Tuning a minibinder against SsrA-binding protein

The target was the bacterial SsrA-binding protein.

Target sequence: MSITVNKKAFHDYFVEEKYEAGISLEGWEVKAIRAGRMNIKESYVIIKGGELFLIGMHISPLATASTHVSHDPTRTRKLLLHAKEISKLIGKVERAGYALVPLDLHFVRGRIKLEIGLAKGKKQHDKRADELDKDSKREAQRAMKERQR

Starting minibinder: DDDEDDEEFEEILEKQLVYAIRTMKEILRSSDLEEVEELVEEFEALVSQLRYLLRLFAEQNPKFKALARRVRAFLDNAVRRVKRRLRELRRQ

Computed backbone of the complex, before any changes:
């Protein structure tokens, strides 16, 4: 079940493969995400020390989580994937010029998971395309609106 | 609120479809097997991303279920056309 979608990722990138990752979260972060108090817009994934980390995801503490513990809304969070998946992703990023892009947060059996996209920027494709857009755009619009309109 | 989100999702979907359609047209026009094989890989990735988006749209707002069915049917047909073209070139 989807929690939130990183719409900017789909404006900026072509996503070629998708990977599901766990996130190392503190209890207050889990409660805040369940309450819808997070934002993955402008977040990104880095490789450090052979591991993957989510940078820039904002989680706002609930009022009930006040003064007991310091709560950094944008702390770096470790992503949890199988070692084989991590090695494959690192290889593609380093060798083939891919980016790792947060796509969505969702639940799996009550646990919060991050979908990560192995993606390339759309600007490479846009440069070819200005004049060819017209026919393809009409066809896309027909496929979406063939019911009556 | 919801109407603005709906329009943004439809805009994203349309743009992704345009790229997939262009790639399909390049595949159908080309006689170069090596070029077509590369384009088919790109096309399949675009279709996979579109199917993922369609699932997400329908999950977040049930009113997109009919749209998702229409676009999925279009994509299924597009995939069949692309695969047929690839088989034709491989027989040569």
């Amino acid at each position: 079940m989807s929690i939130t979608v990183n719409k900017k990722a789909f404006h900026d990138y072509f996503v070629e493969e998708k990977y599901e990752a766990g996130i190392s979260l503190e209890g207050w972060e889990v409660k805040a995400i369940r309450a819808g108090r997070m934002n993955i817009k402008e977040s990104y994934v880095i490789i450090k020390g052979g591991e993957l980390f989510l940078i820039g995801m904002h989680i706002s503490p609930l009022a009930t989580a006040s003064t007991h513990v310091s709560h950094d809304p944008t702390r770096t969070r470790k992503l949890l994937l199988h070692a084989k998946e991590i090695s494959k992703l690192i290889g593609k990023v380093e060798r083939a010029g891919y980016a790792l892009v947060p796509l969505d947060l969702h639940f799996v059996r009550g646990r919060i998971k991050l979908e990560i996209g192995l993606a390339k920027g759309k600007k490479q494709h846009d440069k070819r395309a200005d004049e060819l857009d017209k026919d393809s755009k009409r066809e896309a619009q027909r496929a979406m609106k063939e019911r009556q309109r | 609120d919801d109407d603005e989100d709906d329009e943004e999702f439809e805009e994203i979907l349309e743009k992704q479809l345009v790229y997939a359609i262009r790639t399909m047209k390049e595949i159908l026009r080309s006689s170069d097997l090596e070029e077509v094989e590369e384009l088919v890989e790109e096309f399949e990735a675009l279709v996979s991303q579109l199917r993922y988006l369609l699932r997400l749209f329908a999950e977040q707002n049930p009113k997109f279920k009919a749209l998702a069915r229409r676009v999925r049917a279009f994509l299924d047909n597009a995939v069949r056309r692309v695969k047929r073209r690839l088989r034709e070139l491989r027989r040569q």

Every structure and binding outcome here was predicted by computer, not measured.

The first step mutated the binder's Glu14 to Asp and Glu59 to Lys, and was predicted to weaken binding. Glu14, in helix 1, had hydrogen-bonded to the target's Gln141 and rested against Met144, while Glu59, in helix 2, only grazed the target's Ser2. The variant could not be placed reliably, leaving the cause unclear, and the starting design remained the running best.

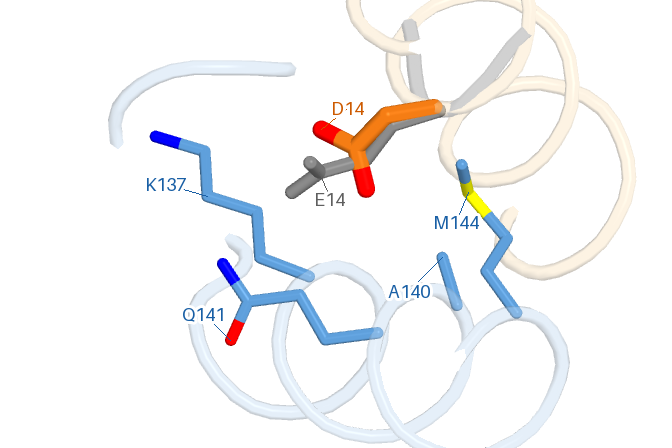
Glu14 to Asp near the target's Gln141 and Met144, with the old side chain gray, the new one orange and target residues blue. Only one of the repeated predictions is pictured each time, with dashes for its possible hydrogen bonds; the text goes by what most predictions agree on, which may be fewer bonds.

Glu14 to Ala with Gln49 to Asn boosted predicted affinity and became the running best. Ala14 still touched the target's Met144, so the lost bond to Gln141 was apparently dispensable. In helix 2, the shorter Asn49 kept a hydrogen bond to the target's Val15 backbone and added one to Lys18. Either mutation could have supplied the gain.

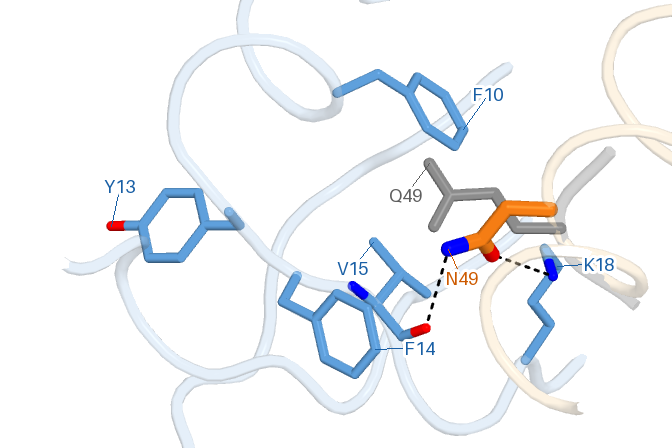
Gln49 to Asn beside the target's Phe10, Val15 and Lys18.

With Lys25 to Ala and Leu67 to Val, modeled binding went down, and both were dropped. Lys25, in helix 1, had formed a salt bridge with the target's Glu139, which a small, uncharged alanine could not replace. Val67, in helix 3, met the target's Met144 as leucine had, making the missing bridge the likelier cause.

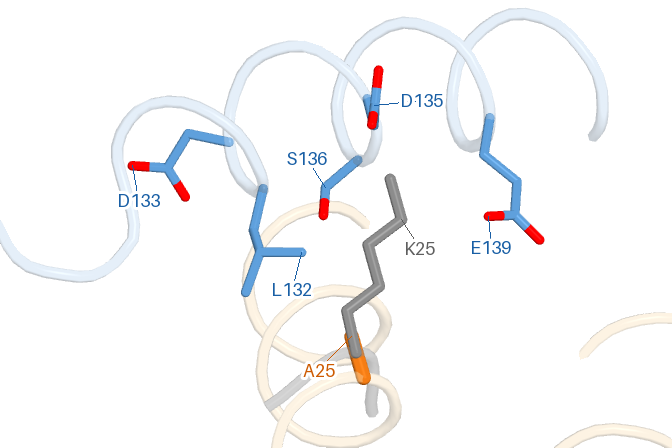
Lys25 to Ala near the target's Asp135, Ser136 and Glu139.

Once Leu56 to Ser and Phe74 to Tyr were made, the predicted interaction strengthened, and both were kept. In helix 3, Tyr74 preserved the ring's contacts with the target's Glu139 and Ala143 while adding a hydrogen bond to Glu139. That plausibly outweighed the looser contact between Ser56, in helix 2, and the target's Val5.

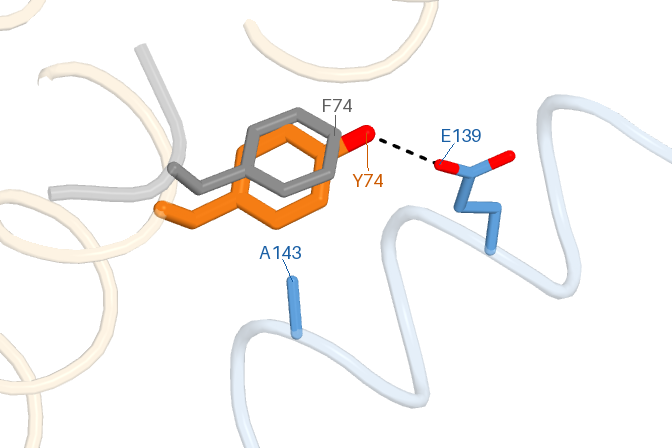
Phe74 to Tyr beside the target's Glu139 and Ala143.

The variant carrying Leu13 to Phe, Leu39 to Ile and Tyr52 to Glu lost much of its predicted affinity and was discarded. Leu13 had touched the target's Met144, while Leu39 had no lasting contact. Tyr52, in helix 2, had lain against the target's Phe10 and Lys18 and hydrogen-bonded to Asp104. Glutamate would remove the ring and bring like charges together, though no dependable model emerged to confirm this.

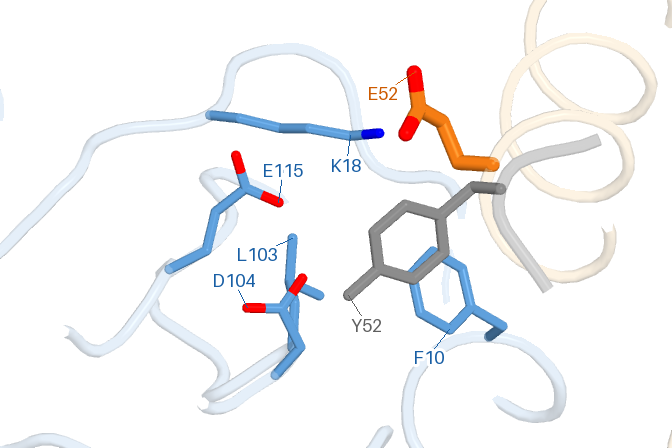
Tyr52 to Glu among the target's Phe10, Lys18 and Asp104.

Leu13 to Lys with Ala45 to Gly was predicted to weaken binding sharply, and neither was kept. Leu13 had offered a nonpolar surface to the target's Met144, and Ala45 to the target's Phe14. Lysine adds a charge, while glycine removes the side chain and tends to loosen helices. Either might have mattered, but the bound arrangement was uncertain.

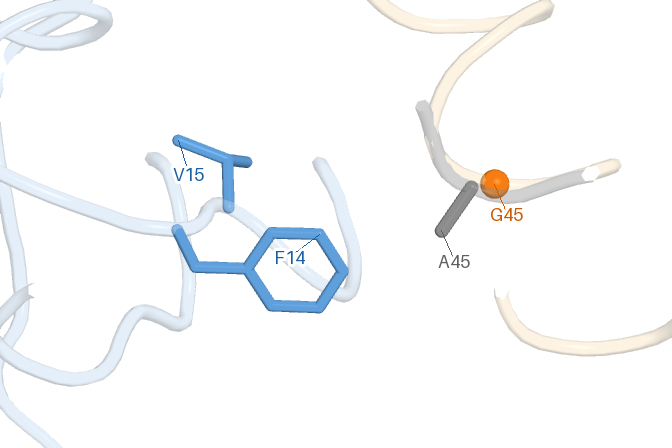
Ala45 to Gly near the target's Phe14 and Val15, with the variant laid onto the earlier design's pose.

Ile21 to Leu with Arg70 to His severely compromised predicted affinity, so the running best stood. In helix 1, Ile21 had touched the target's Ser136, Glu139 and Ala140, but the differently branched leucine met only Ala140. In helix 3, Arg70 had bonded to the target's Met144 backbone and stretched along Lys145 and Glu146. The shorter histidine bonded to the Ala143 backbone instead, losing that extended contact.

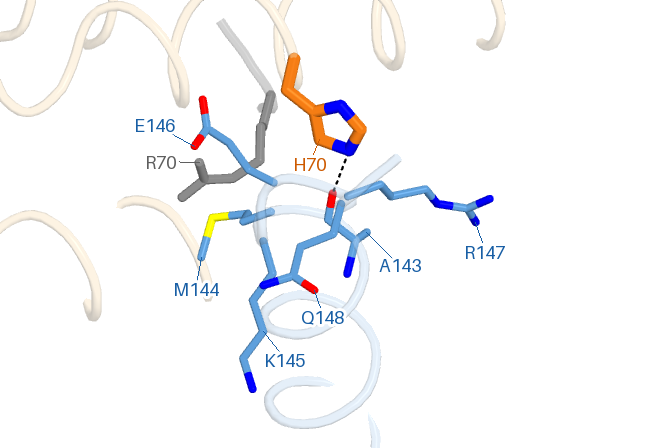
Arg70 to His near the target's Ala143, Met144, Lys145 and Glu146.

The effect of Ile21 to Val with Ser48 to Glu was favorable for modeled binding, and both were carried forward. Valine, which branches next to the backbone like isoleucine, kept the contacts with the target's Ser136, Glu139 and Ala140, and the binder's Val18 now reached Ala140 too. Glu48, like serine before it, only brushed the target's Lys18. A snugger fit or charge attraction might explain the gain.

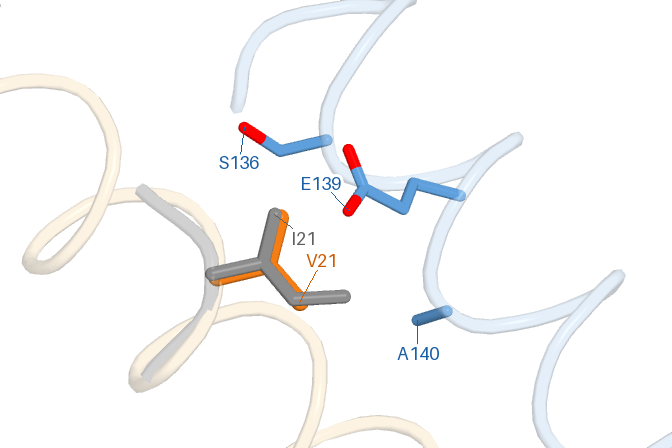
Ile21 to Val against the target's Ser136, Glu139 and Ala140.

When Tyr19 to Glu and Lys25 to Ser were applied, predicted binding fell steeply, and both were rejected. Tyr19, in helix 1, had leaned on the target's Leu132, an unpromising partner for a carboxylate. Lys25 had bonded to the target's Asp135 backbone and paired with Glu139, a job requiring length and charge that serine lacks. The variant had no trustworthy placement.

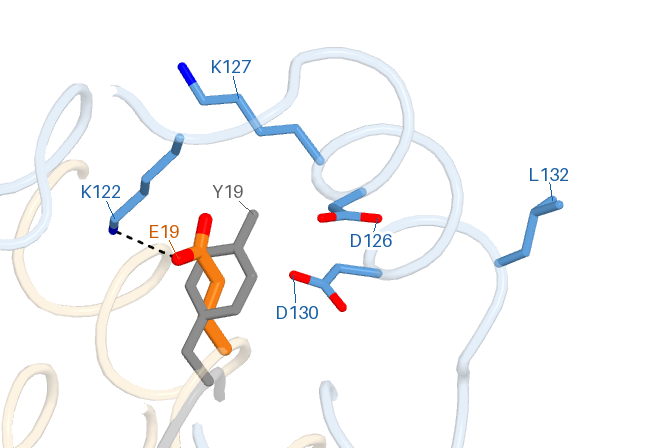
Tyr19 to Glu near the target's Lys122, Asp126 and Leu132.

Once Ile12 to Leu, Gln60 to Ser and Tyr74 to Ile were made, the modeled interaction was badly undermined, and none survived. Leu12, in helix 1, touched the target's Phe10 and His11 rather than Lys7, and Ser60 lost a faint contact with the target's Ser2. Ile74 gave up the hydrogen bond to the target's Glu139 and scarcely reached Ala143. Losing the tyrosine probably contributed, although contacts also shifted elsewhere along helix 1.

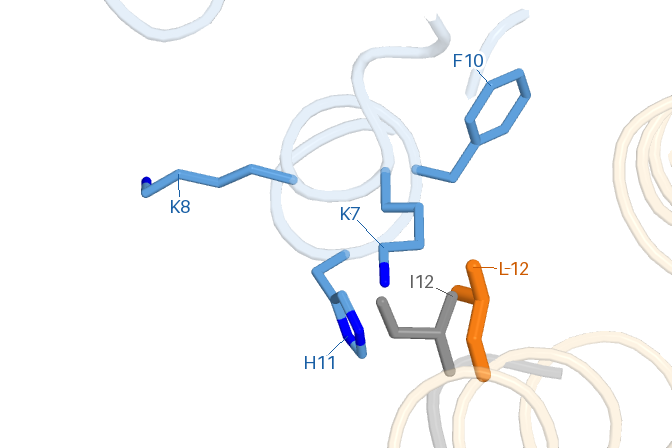
Ile12 to Leu beside the target's Lys7, Phe10 and His11.

The variant with Leu17 to Glu, Lys25 to Asp and Ser56 to Gly lost a great deal of predicted affinity and was set aside. Leu17, in helix 1, had nestled against the target's nonpolar Ala140 and Met144, while Ser56 made only glancing contacts. Charging that patch and facing the target's Glu139 with an aspartate both looked costly, but no reliable complex was available to check.

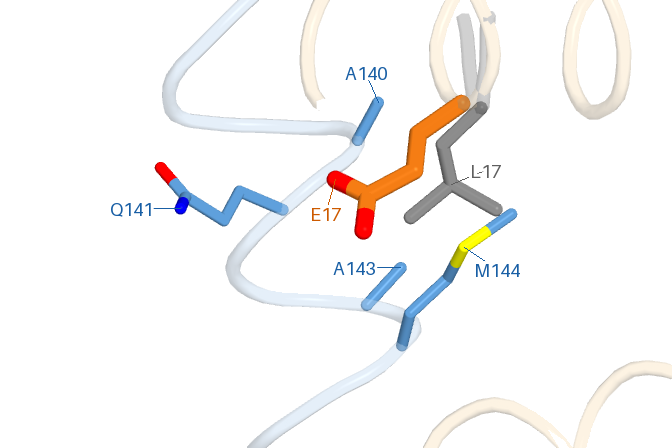
Leu17 to Glu near the target's Ala140 and Met144.

Ile12 to Ala, Leu67 to Val and Arg70 to Lys were together predicted to weaken binding greatly, leaving the running best unchanged. Ala12 only skimmed the target's Lys7, Phe10 and His11, and Val67 hardly reached the target's Met144. Lys70 kept its charge but traded the bond to the target's Met144 backbone for one to Arg142, and lost touch with Glu146. Charge alone may not replace arginine's broad hydrogen-bonding tip.

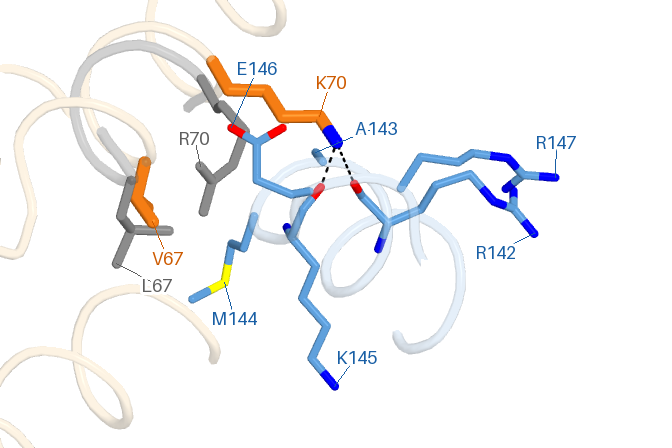
Arg70 to Lys and Leu67 to Val near the target's Arg142, Met144, Lys145 and Glu146.

Arg22 to Lys with Tyr52 to Leu cut predicted affinity drastically, and both were abandoned. Arg22, in helix 1, had formed a salt bridge with the target's Asp126 and touched Leu132, despite sitting near the like-charged Arg128. Leucine at position 52 could offer neither a ring to the target's Phe10 nor a hydroxyl to Asp104. The variant's position was unresolved, so these losses remained inferences.

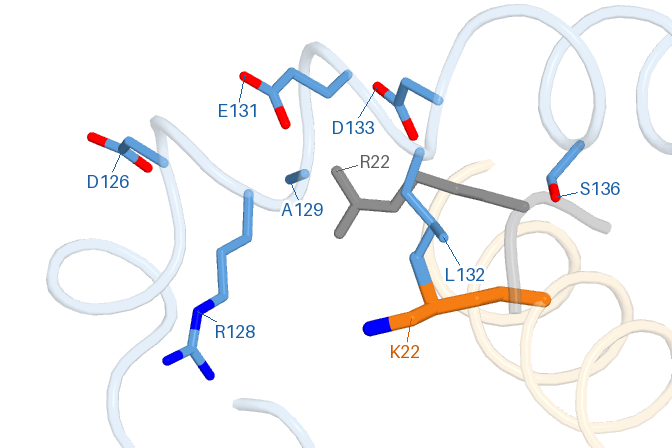
Arg22 to Lys near the target's Asp126, Arg128 and Leu132.

The effect of Glu8 to Trp with Tyr19 to Phe was strongly unfavorable for predicted binding, and neither was retained. Glu8, in helix 1, had lightly touched the target's Lys7, and tryptophan swapped a complementary charge for bulk. Phe19 removed only the hydroxyl from a ring that had contacted the target's Leu132. No convincing complex emerged, and the old contacts did not explain so large a drop.

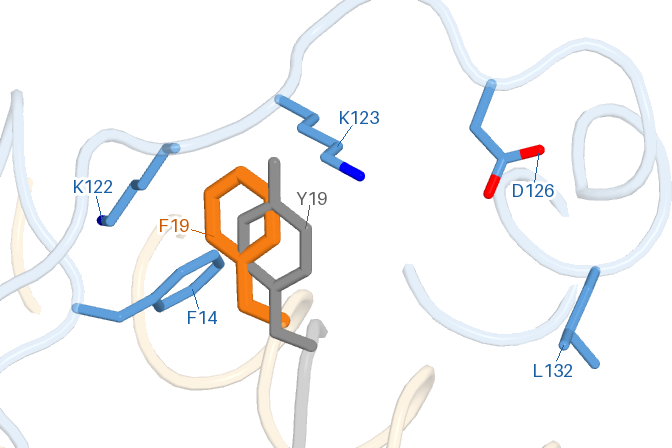
Tyr19 to Phe near the target's Lys122, Asp126 and Leu132.

With Phe9 to Asn, Ala45 to Thr and Leu67 to Val, modeled binding went up, giving a new running best. In helix 1, Asn9 hydrogen-bonded to the target's Lys7, which phenylalanine had simply rested against, and the binder's Glu8 gained a salt bridge to the same lysine. Thr45 maintained contact with the target's Phe14, while Val67 only grazed Met144. Better polar pairing around Lys7 was a plausible cause, though no mutation was tested alone.

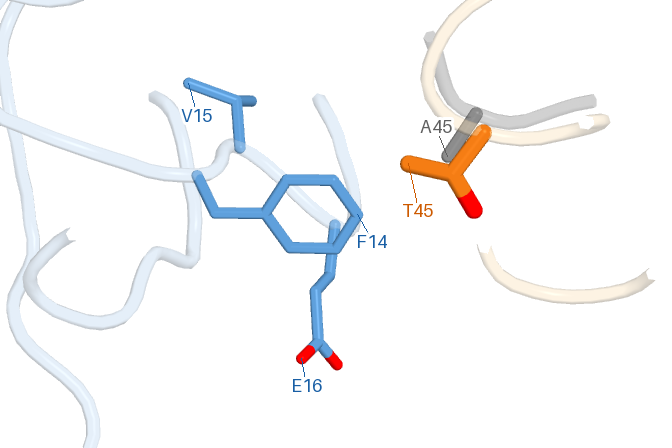
Ala45 to Thr beside the target's Phe14, Val15 and Glu16.

Once Lys25 to Met and Val71 to Ile were made, the predicted interaction was greatly weakened, and both were dropped. Met25 lay along the target's Asp135, Ser136 and Glu139 but could not form lysine's salt bridge. Ile71, in helix 3, touched the target's Met144 as valine had. Length without charge seemed insufficient at position 25, although the bulkier isoleucine may have contributed.

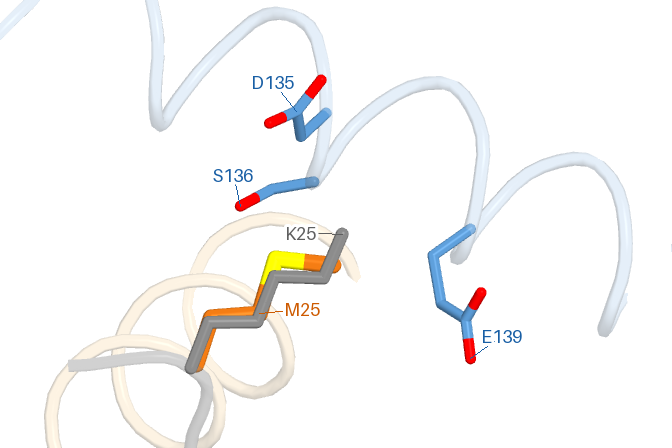
Lys25 to Met beside the target's Asp135, Ser136 and Glu139.

The best design overall was the one from the fifteenth step, predicted to bind far better than the start, with a confidently modeled interface. It carried Phe9 to Asn, Glu14 to Ala, Ile21 to Val, Ala45 to Thr, Ser48 to Glu, Gln49 to Asn, Leu56 to Ser, Leu67 to Val and Phe74 to Tyr.

Final minibinder: DDDEDDEENEEILAKQLVYAVRTMKEILRSSDLEEVEELVEEFETLVENLRYLLRSFAEQNPKFKAVARRVRAYLDNAVRRVKRRLRELRRQ

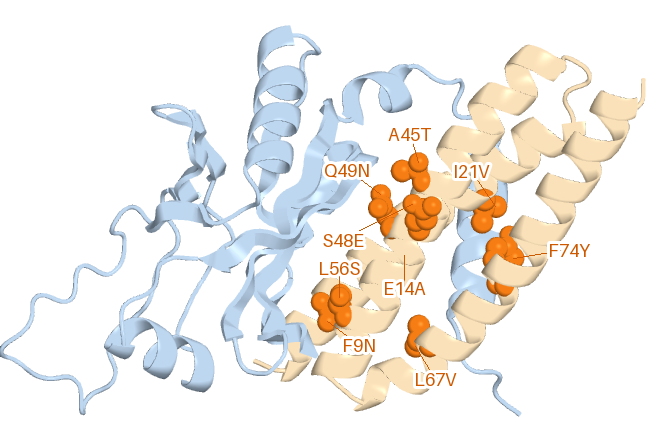
The final complex, with the target pale blue, the binder pale orange and side chains that differ from the start as orange spheres.

Because mutations always came in groups, the lessons for single positions remained tentative. Along the target's helix from Ser136 to Met144, the predictions favored nonpolar binder residues at 14, 17, 21 and 71, with valine fitting well at 21. They favored Lys25 and Tyr74 as partners for the target's Glu139, and Arg70 for the backbone around Met144. Around the target's Phe10, Lys18 and Asp104, they favored the binder's Tyr52 and Asn49, with Thr45 against the target's Phe14. Near the target's Lys7, they favored polar Glu8 and Asn9 alongside nonpolar Ile12.

The predictions argued against removing the positive charge at binder position 25, replacing Tyr52 or Arg70, charging Leu17, or putting glycine at 45. They also favored leaving the binder's Leu13, Tyr19 and Arg22 alone, though the reasons there were less clear.